# Nanobody mutations against a bacterial nucleotidyltransferase domain

The target is a bacterial polymerase beta nucleotidyltransferase domain-containing protein.

Target sequence: MISPDIRKTIMECAREFDVKAVWIFGSSLEDDSVAHDIDLAVEGISPELFFKFYARLFMALPKPVDLVDLSQDLPIASIIRAKGVSIYER

Starting nanobody, numbered sequentially along the chain: QVQLQESGGGLVQAGGSLRLSCAASGRTFTLNFMGWFRQAPGKEREFVAAVTVRYGIKYYADSVKGRFTISRDNAKNTVFLQMNSLKPEDTAVYYCAGFFRVIDGGTRENYLYWGKGTQVTVSS

Predicted complex (target, then binder):
């Protein structure tokens, strides 16, 4: 699992952008010491704000971020919803 | 440091096509995201299209869906924007941007870099 400080930063950014939900998935569900990237998914964000949210997370977090927009019709979306862990809901 | 260089802009008639390129170069880096943004006179810079590196997901602004296609050449750290069915409202300076992690002497830092921009002008 990601560290409490990383989790707090993600939740603060999610609140600022008023997104519906944020999930962690992939290697971010494992020990933080082995994960090289932070794998996040977001729900309930407009296309106009998606880049700004991504940029905020990328600049604020200590590891590179891979952000997925669950609003898109993506094969990975069903896996993220099934196996991921929600860390923020408004 | 990392540098982004755009090319492929120019003047084209409405209904025409252009292909923009953006190449990333410089010190050792890893790349998480590359994309295109544009700014018309008197307007704010707006998102156009992007591709994420790890999952290969492509995003488009609603105003360009079905007309523009983003693609990437991993071997050269280059992204392309194929712009078809161009309209006068597509007239803008087009900027490339990317999220980079730069490795320097054991230190790793996250950066957002912007290119200098390339002019696209669509005449009616």
């Amino acid at each position: 699992m990601i560290s409490p400080d990383i989790r707090k930063t993600i939740m603060e950014c999610a609140r600022e952008f008023d997104v519906k939900a944020v999930w962690i998935f992939g290697s971010s569900l494992e020990d933080d010491s082995v994960a090289h990237d932070i794998d996040l998914a977001v729900e309930g964000i407009s296309p106009e704000l998606f880049f700004k949210f991504y940029a905020r997370l990328f600049m604020a977090l200590p590891k590179p971020v891979d952000l997925v927009d669950l609003s898109q019709d993506l094969p990975i979306a069903s896996i993220i919803r099934a196996k991921g862990v929600s860390i923020y809901e408004r | 440091q990392v540098q982004l260089q755009e090319s492929g802009g120019g003047l084209v008639q409405a209904g025409g096509s252009l292909r923009l390129s953006c190449a990333a170069s410089g010190r050792t880096f890893t790349l998480n995201f590359m994309g295109w943004f544009r700014q018309a006179p008197g307007k704010e810079r707006e998102f156009v299209a992007a591709v994420t590196v790890r999952y290969g997901i492509k995003y488009y602004a609603d105003s360009v869906k079905g007309r523009f296609t983003i693609s990437r050449d991993n071997a050269k750290n280059t992204v392309f924007l194929q712009m078809n069915s161009l309209k006068p409202e597509d007239t803008a300076v087009y900027y490339c941007a990317g999220f980079f992690r730069v490795i320097d002497g054991g230190t790793r830092e996250n950066y957002l870099y912007w290119g200098k921009g390339t002019q696209v002008t669509v005449s009616s």

All structures and outcomes described here are computed predictions, and none is an experimental measurement.

## The CDR loops and the target's aromatic helix

Round 1 makes the binder mutations F33->Y and Y59->D. F33, in CDR1, rests against target F51 and Y54. Y59, in CDR2, contacts target F50, D69 and Q72 and hydrogen-bonds to the D69 backbone. The prediction hardly moves, and the starting design is retained. Y33 keeps the same partners, while D59 holds on to Q72 alone and puts a negative charge near target D69. That looks unfavorable, yet the pair shows no net cost.

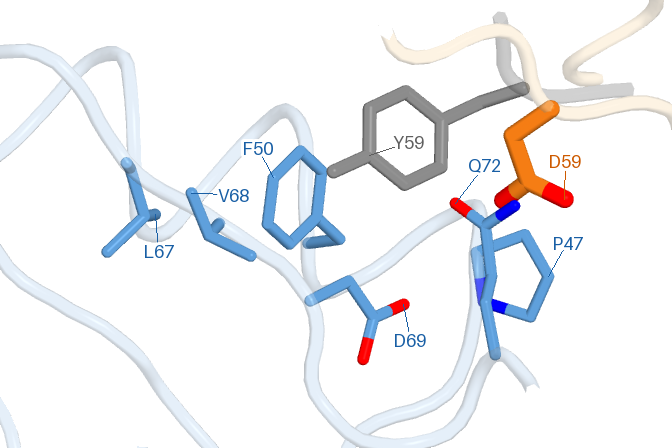
Y59->D near target F50, D69 and Q72, with the old side chain in gray, the new one in orange and target residues in blue. Throughout, dashed lines are the polar contacts of just the one model drawn; the description keeps to bonds found in a majority of the models.

Round 2 tests I57->L and F99->V. Binder I57 touches target V68 and L74, and F99, in CDR3, lies across the helix residues F51, Y54, A55 and F58. Predicted affinity is much lower, so both mutations are dropped. L57 adds target I76, but V99 loses Y54 and A55, and hydrogen bonds to target D39 and D66 disappear elsewhere. Valine may be too short to cover this hydrophobic surface.

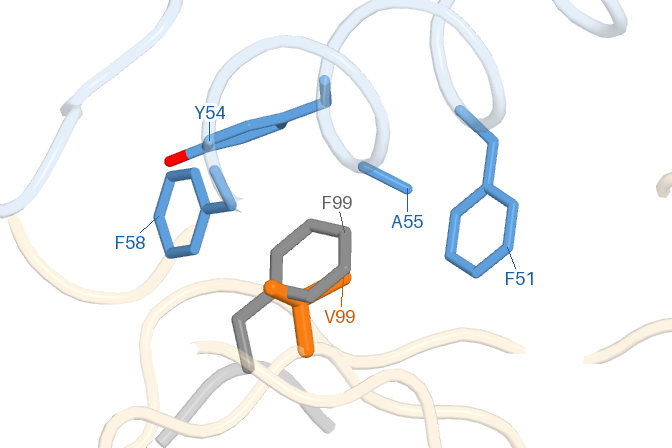
F99->V beside target F51, Y54, A55 and F58.

In round 3, T30->R accompanies F99->L. Binder T30 has no lasting contact with the target, whereas F99 spans the helix patch. The modelled interface improves, and this becomes the best design so far. R30 forms a salt bridge with target D37. L99 gives up F51 but keeps Y54, A55 and F58, which valine only partly managed. The new charge pair and the fit of leucine are both plausible contributors.

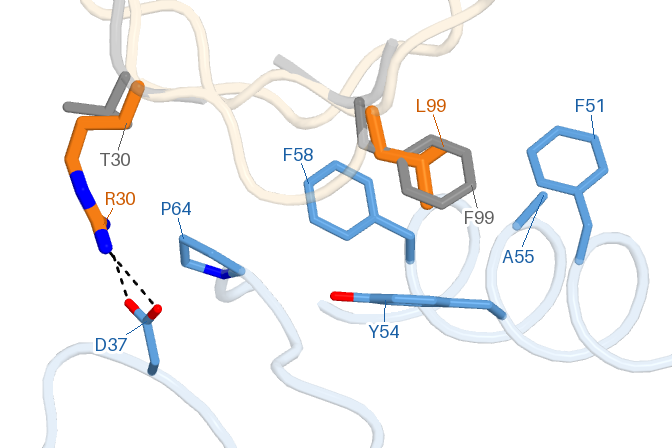
T30->R and F99->L with target D37, Y54, A55 and F58.

## The acidic patch and its borders

Round 4 combines N32->H with F100->K. Binder N32 hydrogen-bonds to target D37, D66 and the V65 backbone and leans on F58, which binder F100 only grazes. The variant comes out far behind in the prediction and is discarded. H32 contacts target F58 and P64 without any of those hydrogen bonds, and CDR3 loses bonds to the backbone of L61 and P62. K100 remains peripheral. Histidine may fit poorly here, although an effect of lysine on the loop cannot be excluded.

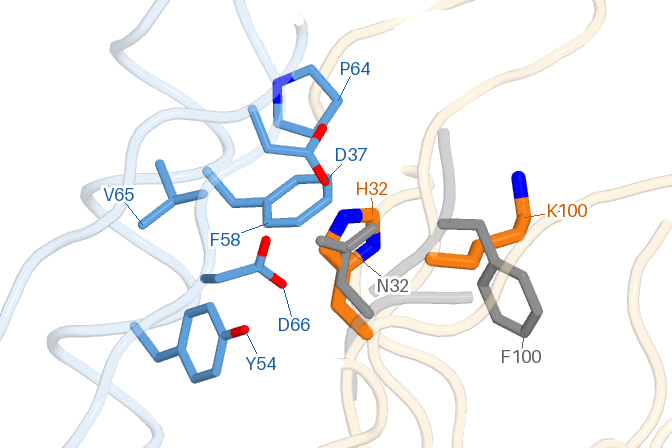
N32->H and F100->K near target D37, F58, P64 and D66.

Round 5 introduces N32->Y and R54->N. Binder N32 supplies the hydrogen bonds just described, and R54 forms salt bridges with target D39 and D66. Predicted affinity is essentially unchanged, leaving the round 3 design in place. Y32 hydrogen-bonds to target D37 and spreads over F58, P64 and D66, while N54 keeps only a hydrogen bond and contact with D66. The broader aromatic contact may offset the lost salt bridges, or those bridges may contribute little.

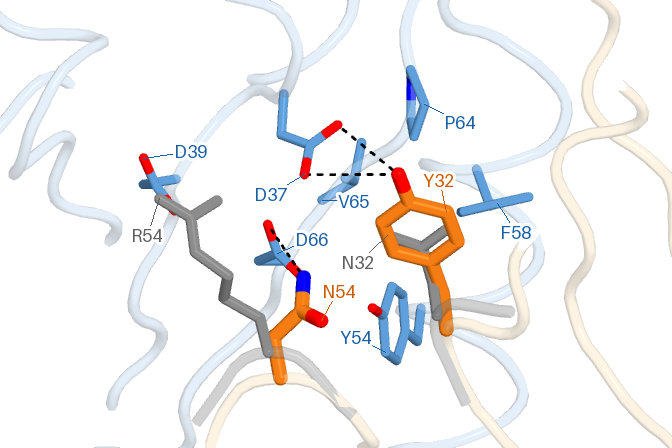
N32->Y and R54->N among target D37, D39, F58, P64 and D66.

For round 6, the mutations are F33->M, at the binder's contact with target F51 and Y54, and I57->T, at its contact with V68 and L74. The variant finishes about level in the prediction and is not adopted. M33 keeps both aromatic partners and adds target F50, while T57 touches Q72 instead of the hydrophobic pair. Binder R54 also loses its salt bridge to target D39. Position 33 apparently does not need a ring.

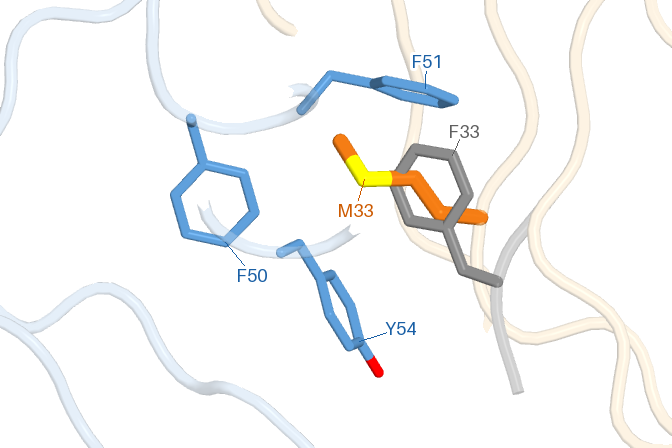
F33->M against target F50, F51 and Y54.

## The two flanks of the interface

Round 7 pairs Y59->W with N110->G. Binder Y59 sits against target F50, D69 and Q72. On the other flank, N110 contacts target F58 and hydrogen-bonds to the backbone of F58, L61 and K63. The modelled interface deteriorates sharply, and neither mutation is kept. W59 retains F50 and Q72 but loses D69, and G110 makes none of the backbone bonds. Since losing the Y59 bond to D69 was tolerated in round 1, removal of the asparagine is the likelier cause.

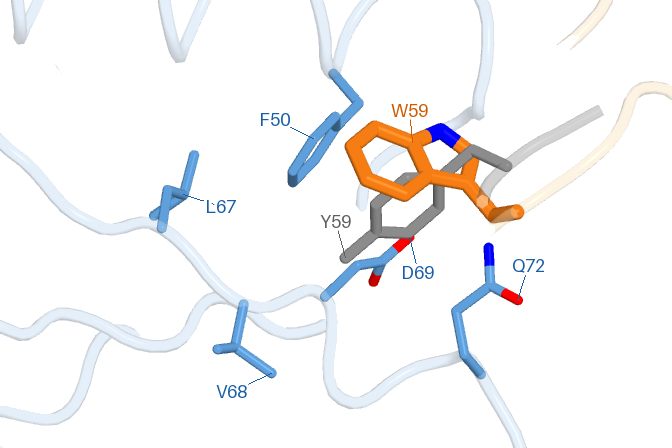
Y59->W beside target F50, D69 and Q72.

Round 8 applies Y55->I and the reversion L99->F. Binder Y55 contacts target F25, D66, V68 and I76 and hydrogen-bonds to D39, while L99 covers Y54, A55 and F58. This pair falls far behind in the prediction and is set aside. I55 reaches only F25, and binder N32 loses its bonds to target D37 and D66. F99 has the same partners as leucine. The loss could reflect weakened polar contacts around the acidic patch, a poorer fit of phenylalanine, or both.

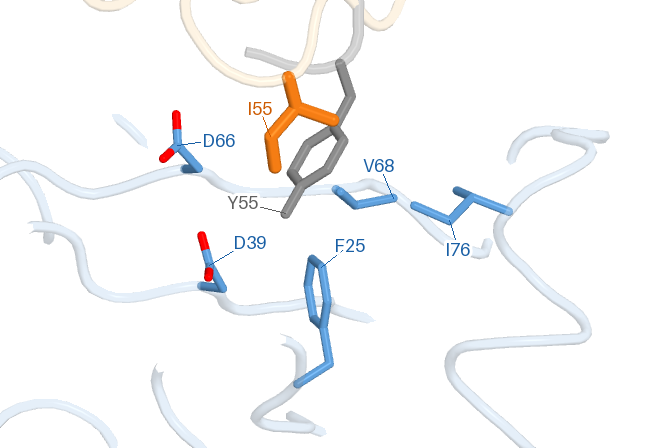
Y55->I near target F25, D39, D66, V68 and I76.

## CDR1 and the neighboring CDR2 surface

Round 9 changes adjacent binder residues with N32->F and F33->L. N32 bonds to target D37, D66 and the V65 backbone, and F33 meets F51 and Y54. Predicted affinity is higher, making this the best design so far. F32 lies against target F58, P64, V65 and D66, and L33 keeps F51 and Y54. Binder F47 gains target E48 and F51, and binder T52 gains F50, although Y55 loses its bond to D39. Broader nonpolar packing seems to outweigh the lost hydrogen bonds, but the two mutations cannot be credited separately.

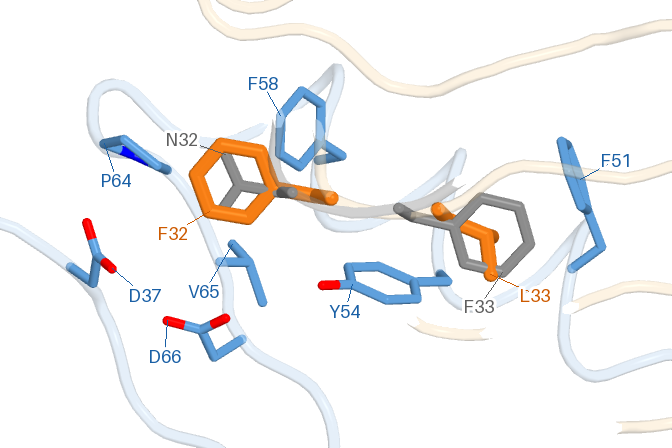
N32->F and F33->L with target F51, Y54, F58, P64, V65 and D66.

Round 10 examines F32->Y and I57->L. Binder F32 occupies the site beside target F58 and P64, and I57 now touches Q72 and L74. The modelled interface neither improves nor deteriorates appreciably, so the round 9 design stays. Y32 adds a hydrogen bond to target D37, and L57 adds V68. An exposed hydrogen bond may gain little over bonding to water. The tolerance of L57 here also points toward V99 as the problem in round 2.

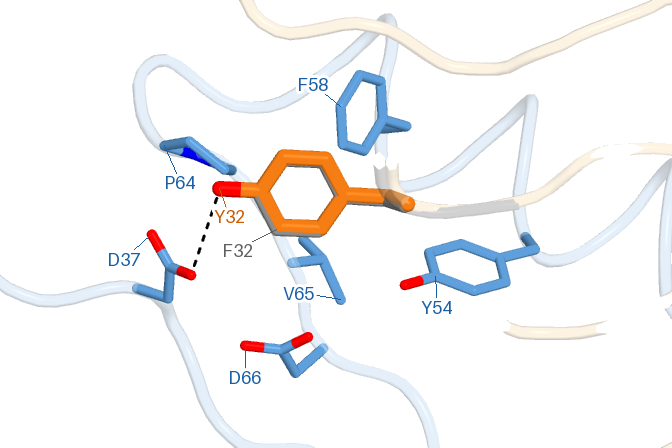
F32->Y beside target D37, F58, P64, V65 and D66.

Round 11 puts amides at two binder positions through Y59->N and L99->Q. Y59 contacts target P47, F50, D69 and Q72, and L99 covers Y54, A55 and F58. Predicted affinity is far lower, and the variant is rejected. N59 keeps only P47, while Q99 merely brushes target F51 and A55. Because position 59 tolerated aspartate, the more probable explanation is that polar glutamine suits the hydrophobic helix poorly.

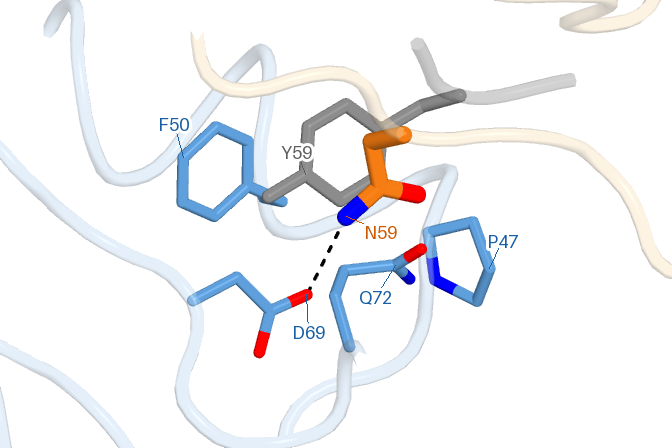
Y59->N near target P47, F50, D69 and Q72.

Round 12 shortens two binder tyrosines with Y55->V and Y59->V. Y55 now contacts target V68 and I76, and Y59 reaches P47, F50, D69 and Q72. The prediction is about the same, and the tyrosines stay. V55 scarcely reaches V68, while V59 keeps P47 and F50. Neither ring appears essential in this design. The contrast with round 8 may arise because Y55 has already lost its bond to target D39, or because F99 caused that earlier decline.

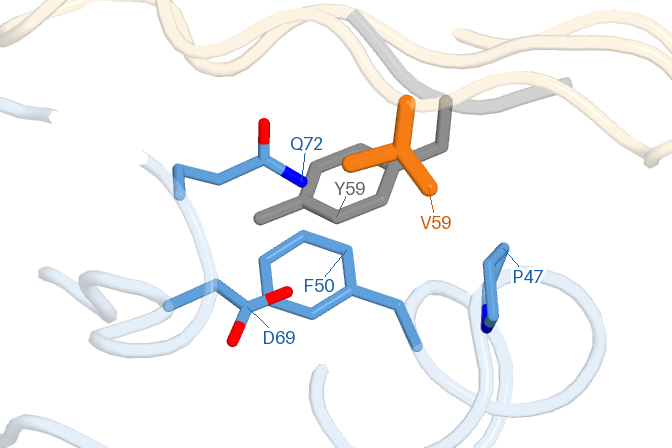
Y59->V with target P47, F50, D69 and Q72.

## CDR3 and the end of the helix

In round 13, L99->M is joined by N110->Y. Binder L99 lies on target Y54, A55 and F58, and N110 bonds to the backbone of F58, L61 and K63. A large drop in predicted affinity follows, and both mutations are abandoned. M99 keeps leucine's partners, but Y110 retains only its contact with F58. As with glycine in round 7, the backbone bonds vanish, suggesting that a compact amide is needed here. Methionine may share the responsibility.

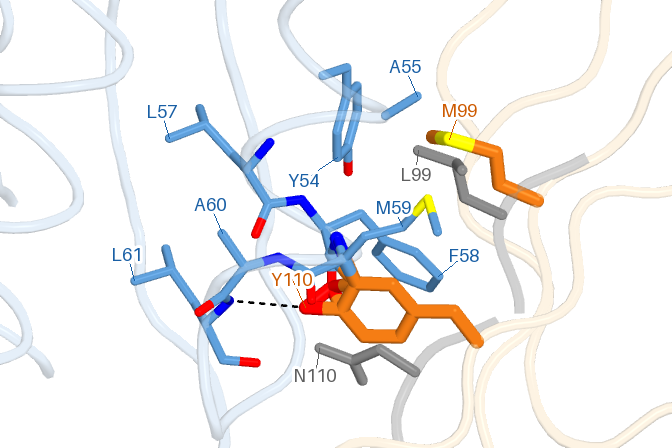
L99->M and N110->Y along target Y54, A55, F58 and L61.

Round 14 tests F100->Y and R101->M. Binder F100 is in marginal contact with target F58, while R101 touches P64 and hydrogen-bonds to the P62 backbone. The variant comes out roughly even in the prediction and is not carried forward. Y100 stays marginal, and M101 keeps P64 without the hydrogen bond. Neither that bond nor the positive charge seems to be required.

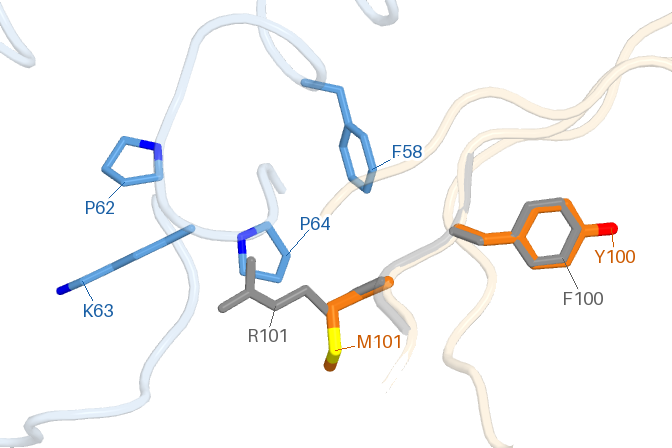
F100->Y and R101->M near target F58, P62 and P64.

Round 15 brings together F32->Y and L99->M. Binder F32 contacts target F58, P64, V65 and D66, and L99 contacts Y54, A55 and F58. The modelled interface deteriorates, so the best design so far is unchanged. Y32 bonds to target D37 but loses V65, and binder R101 loses its bond to P62. Since Y32 was tolerated in round 10, suspicion falls on M99. Its partners match those of leucine, so the contacts do not explain the difference, though its greater flexibility might.

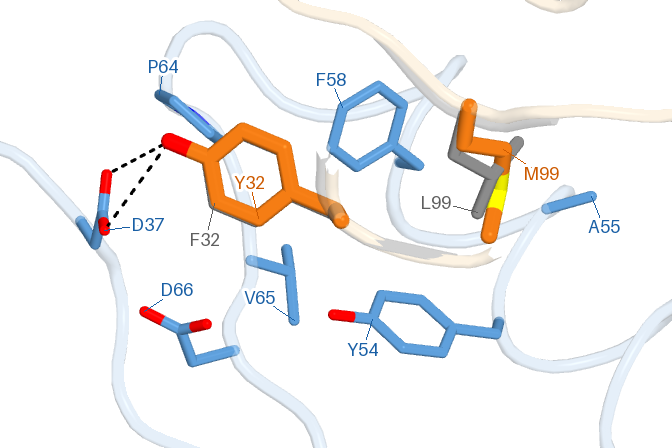
F32->Y and L99->M with target D37, Y54, A55, F58 and P64.

## Contacts around the rim

Round 16 makes I57->N and L112->M. Binder I57 touches target Q72 and L74, and L112 rests on F51 and M59. Predicted affinity holds about steady, and the round 9 design is retained. N57 hydrogen-bonds to target Q72 and the D69 backbone, while M112 only skims F51, A55 and M59. Position 57 appears to accept a polar residue, and its new bonds may compensate for looser packing at 112.

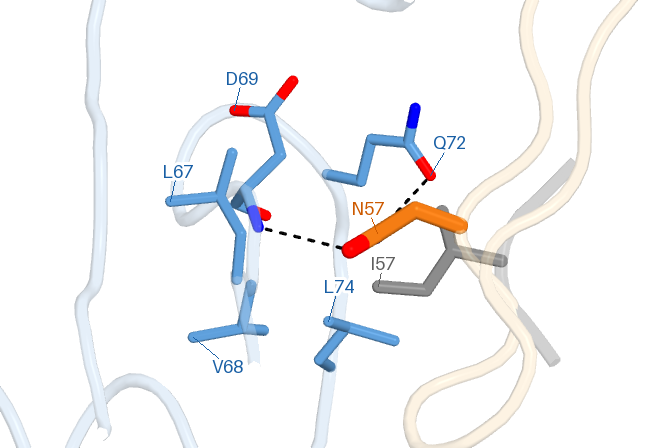
I57->N beside target D69, Q72 and L74.

Round 17 introduces L33->N and F100->S. Binder L33 lies against target F51 and Y54, and F100 sits at the edge of F58. This variant comes out behind in the prediction and is dropped. N33 has the same neighbors and S100 stays marginal, but binder F32, T52 and I57 lose target V65, F50 and Q72, respectively. Placing an amide against aromatic rings is probably costly. Serine might also deprive CDR3 of internal support.

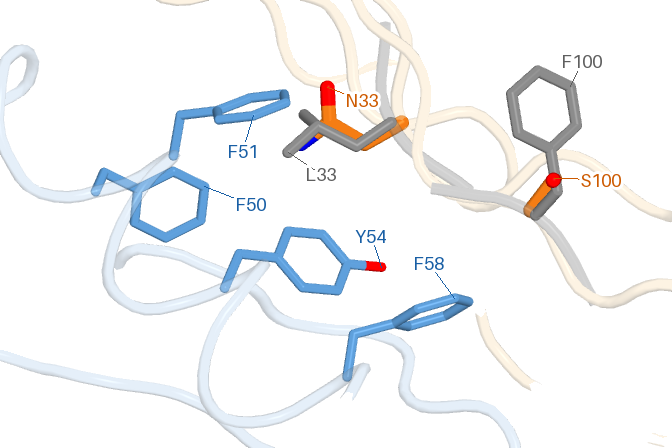
L33->N and F100->S near target F51, Y54 and F58.

Round 18 combines I57->S with R101->Y. Binder I57 contacts target Q72 and L74, and R101 contacts P64 and bonds to the P62 backbone. The modelled interface improves, and both mutations are kept. S57 touches only Q72, while binder Y55 picks up L74. Y101 lies against P64 without the backbone bond. Aromatic rings often pack well on proline, and the small serine may leave room for Y55, but these contributions are not separated.

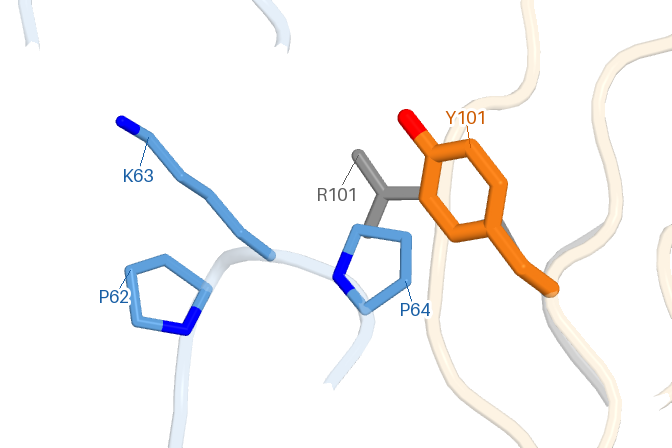
R101->Y with target P62, K63 and P64.

## The complete interface

The round 18 design is the best overall, carrying T30->R, N32->F, F33->L, I57->S, F99->L and R101->Y. It comes out far ahead of the starting nanobody in the prediction, and its interface is modelled with confidence.

Final sequence: QVQLQESGGGLVQAGGSLRLSCAASGRTFRLFLMGWFRQAPGKEREFVAAVTVRYGSKYYADSVKGRFTISRDNAKNTVFLQMNSLKPEDTAVYYCAGLFYVIDGGTRENYLYWGKGTQVTVSS

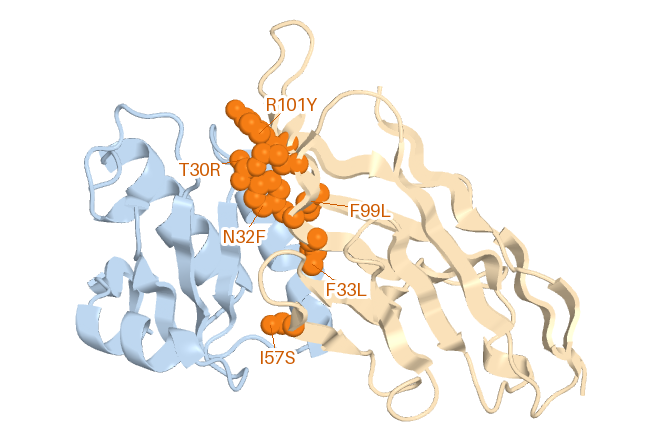
The final complex, with the target in pale blue, the binder in pale orange and the side chains that differ from the start as orange spheres.

The predictions favor a binder that covers the target's hydrophobic helix at F51, Y54, A55 and F58. Leucines at binder positions 33, 99 and 112 do this, supported by framework F37, F47 and A97. Position 99 appears especially selective for leucine, whereas 33 accepts several hydrophobic side chains. Phenylalanine or tyrosine at binder 32 extends the packing to target P64, V65 and D66, and the favored design also places a tyrosine at 101 against P64.

Around this core, the predictions favor asparagine at binder 110, bonding to the target backbone at F58, L61 and K63. Binder R30 pairs with target D37, and R54 with D39 and D66, although neither arginine is tested alone. Binder positions 57 and 59 appear permissive, with a small polar residue at 57 in the best design, and the tolerance of 55 may depend on its surroundings.

Judging from paired mutations, the choices to avoid are replacing N110, putting valine, glutamine or methionine at 99, and putting asparagine at 33. Histidine at 32, isoleucine at 55, and lysine or serine at 100 also appear only in designs with lower predicted affinity. Extra hydrogen bonds at the rim bring no clear predicted gain.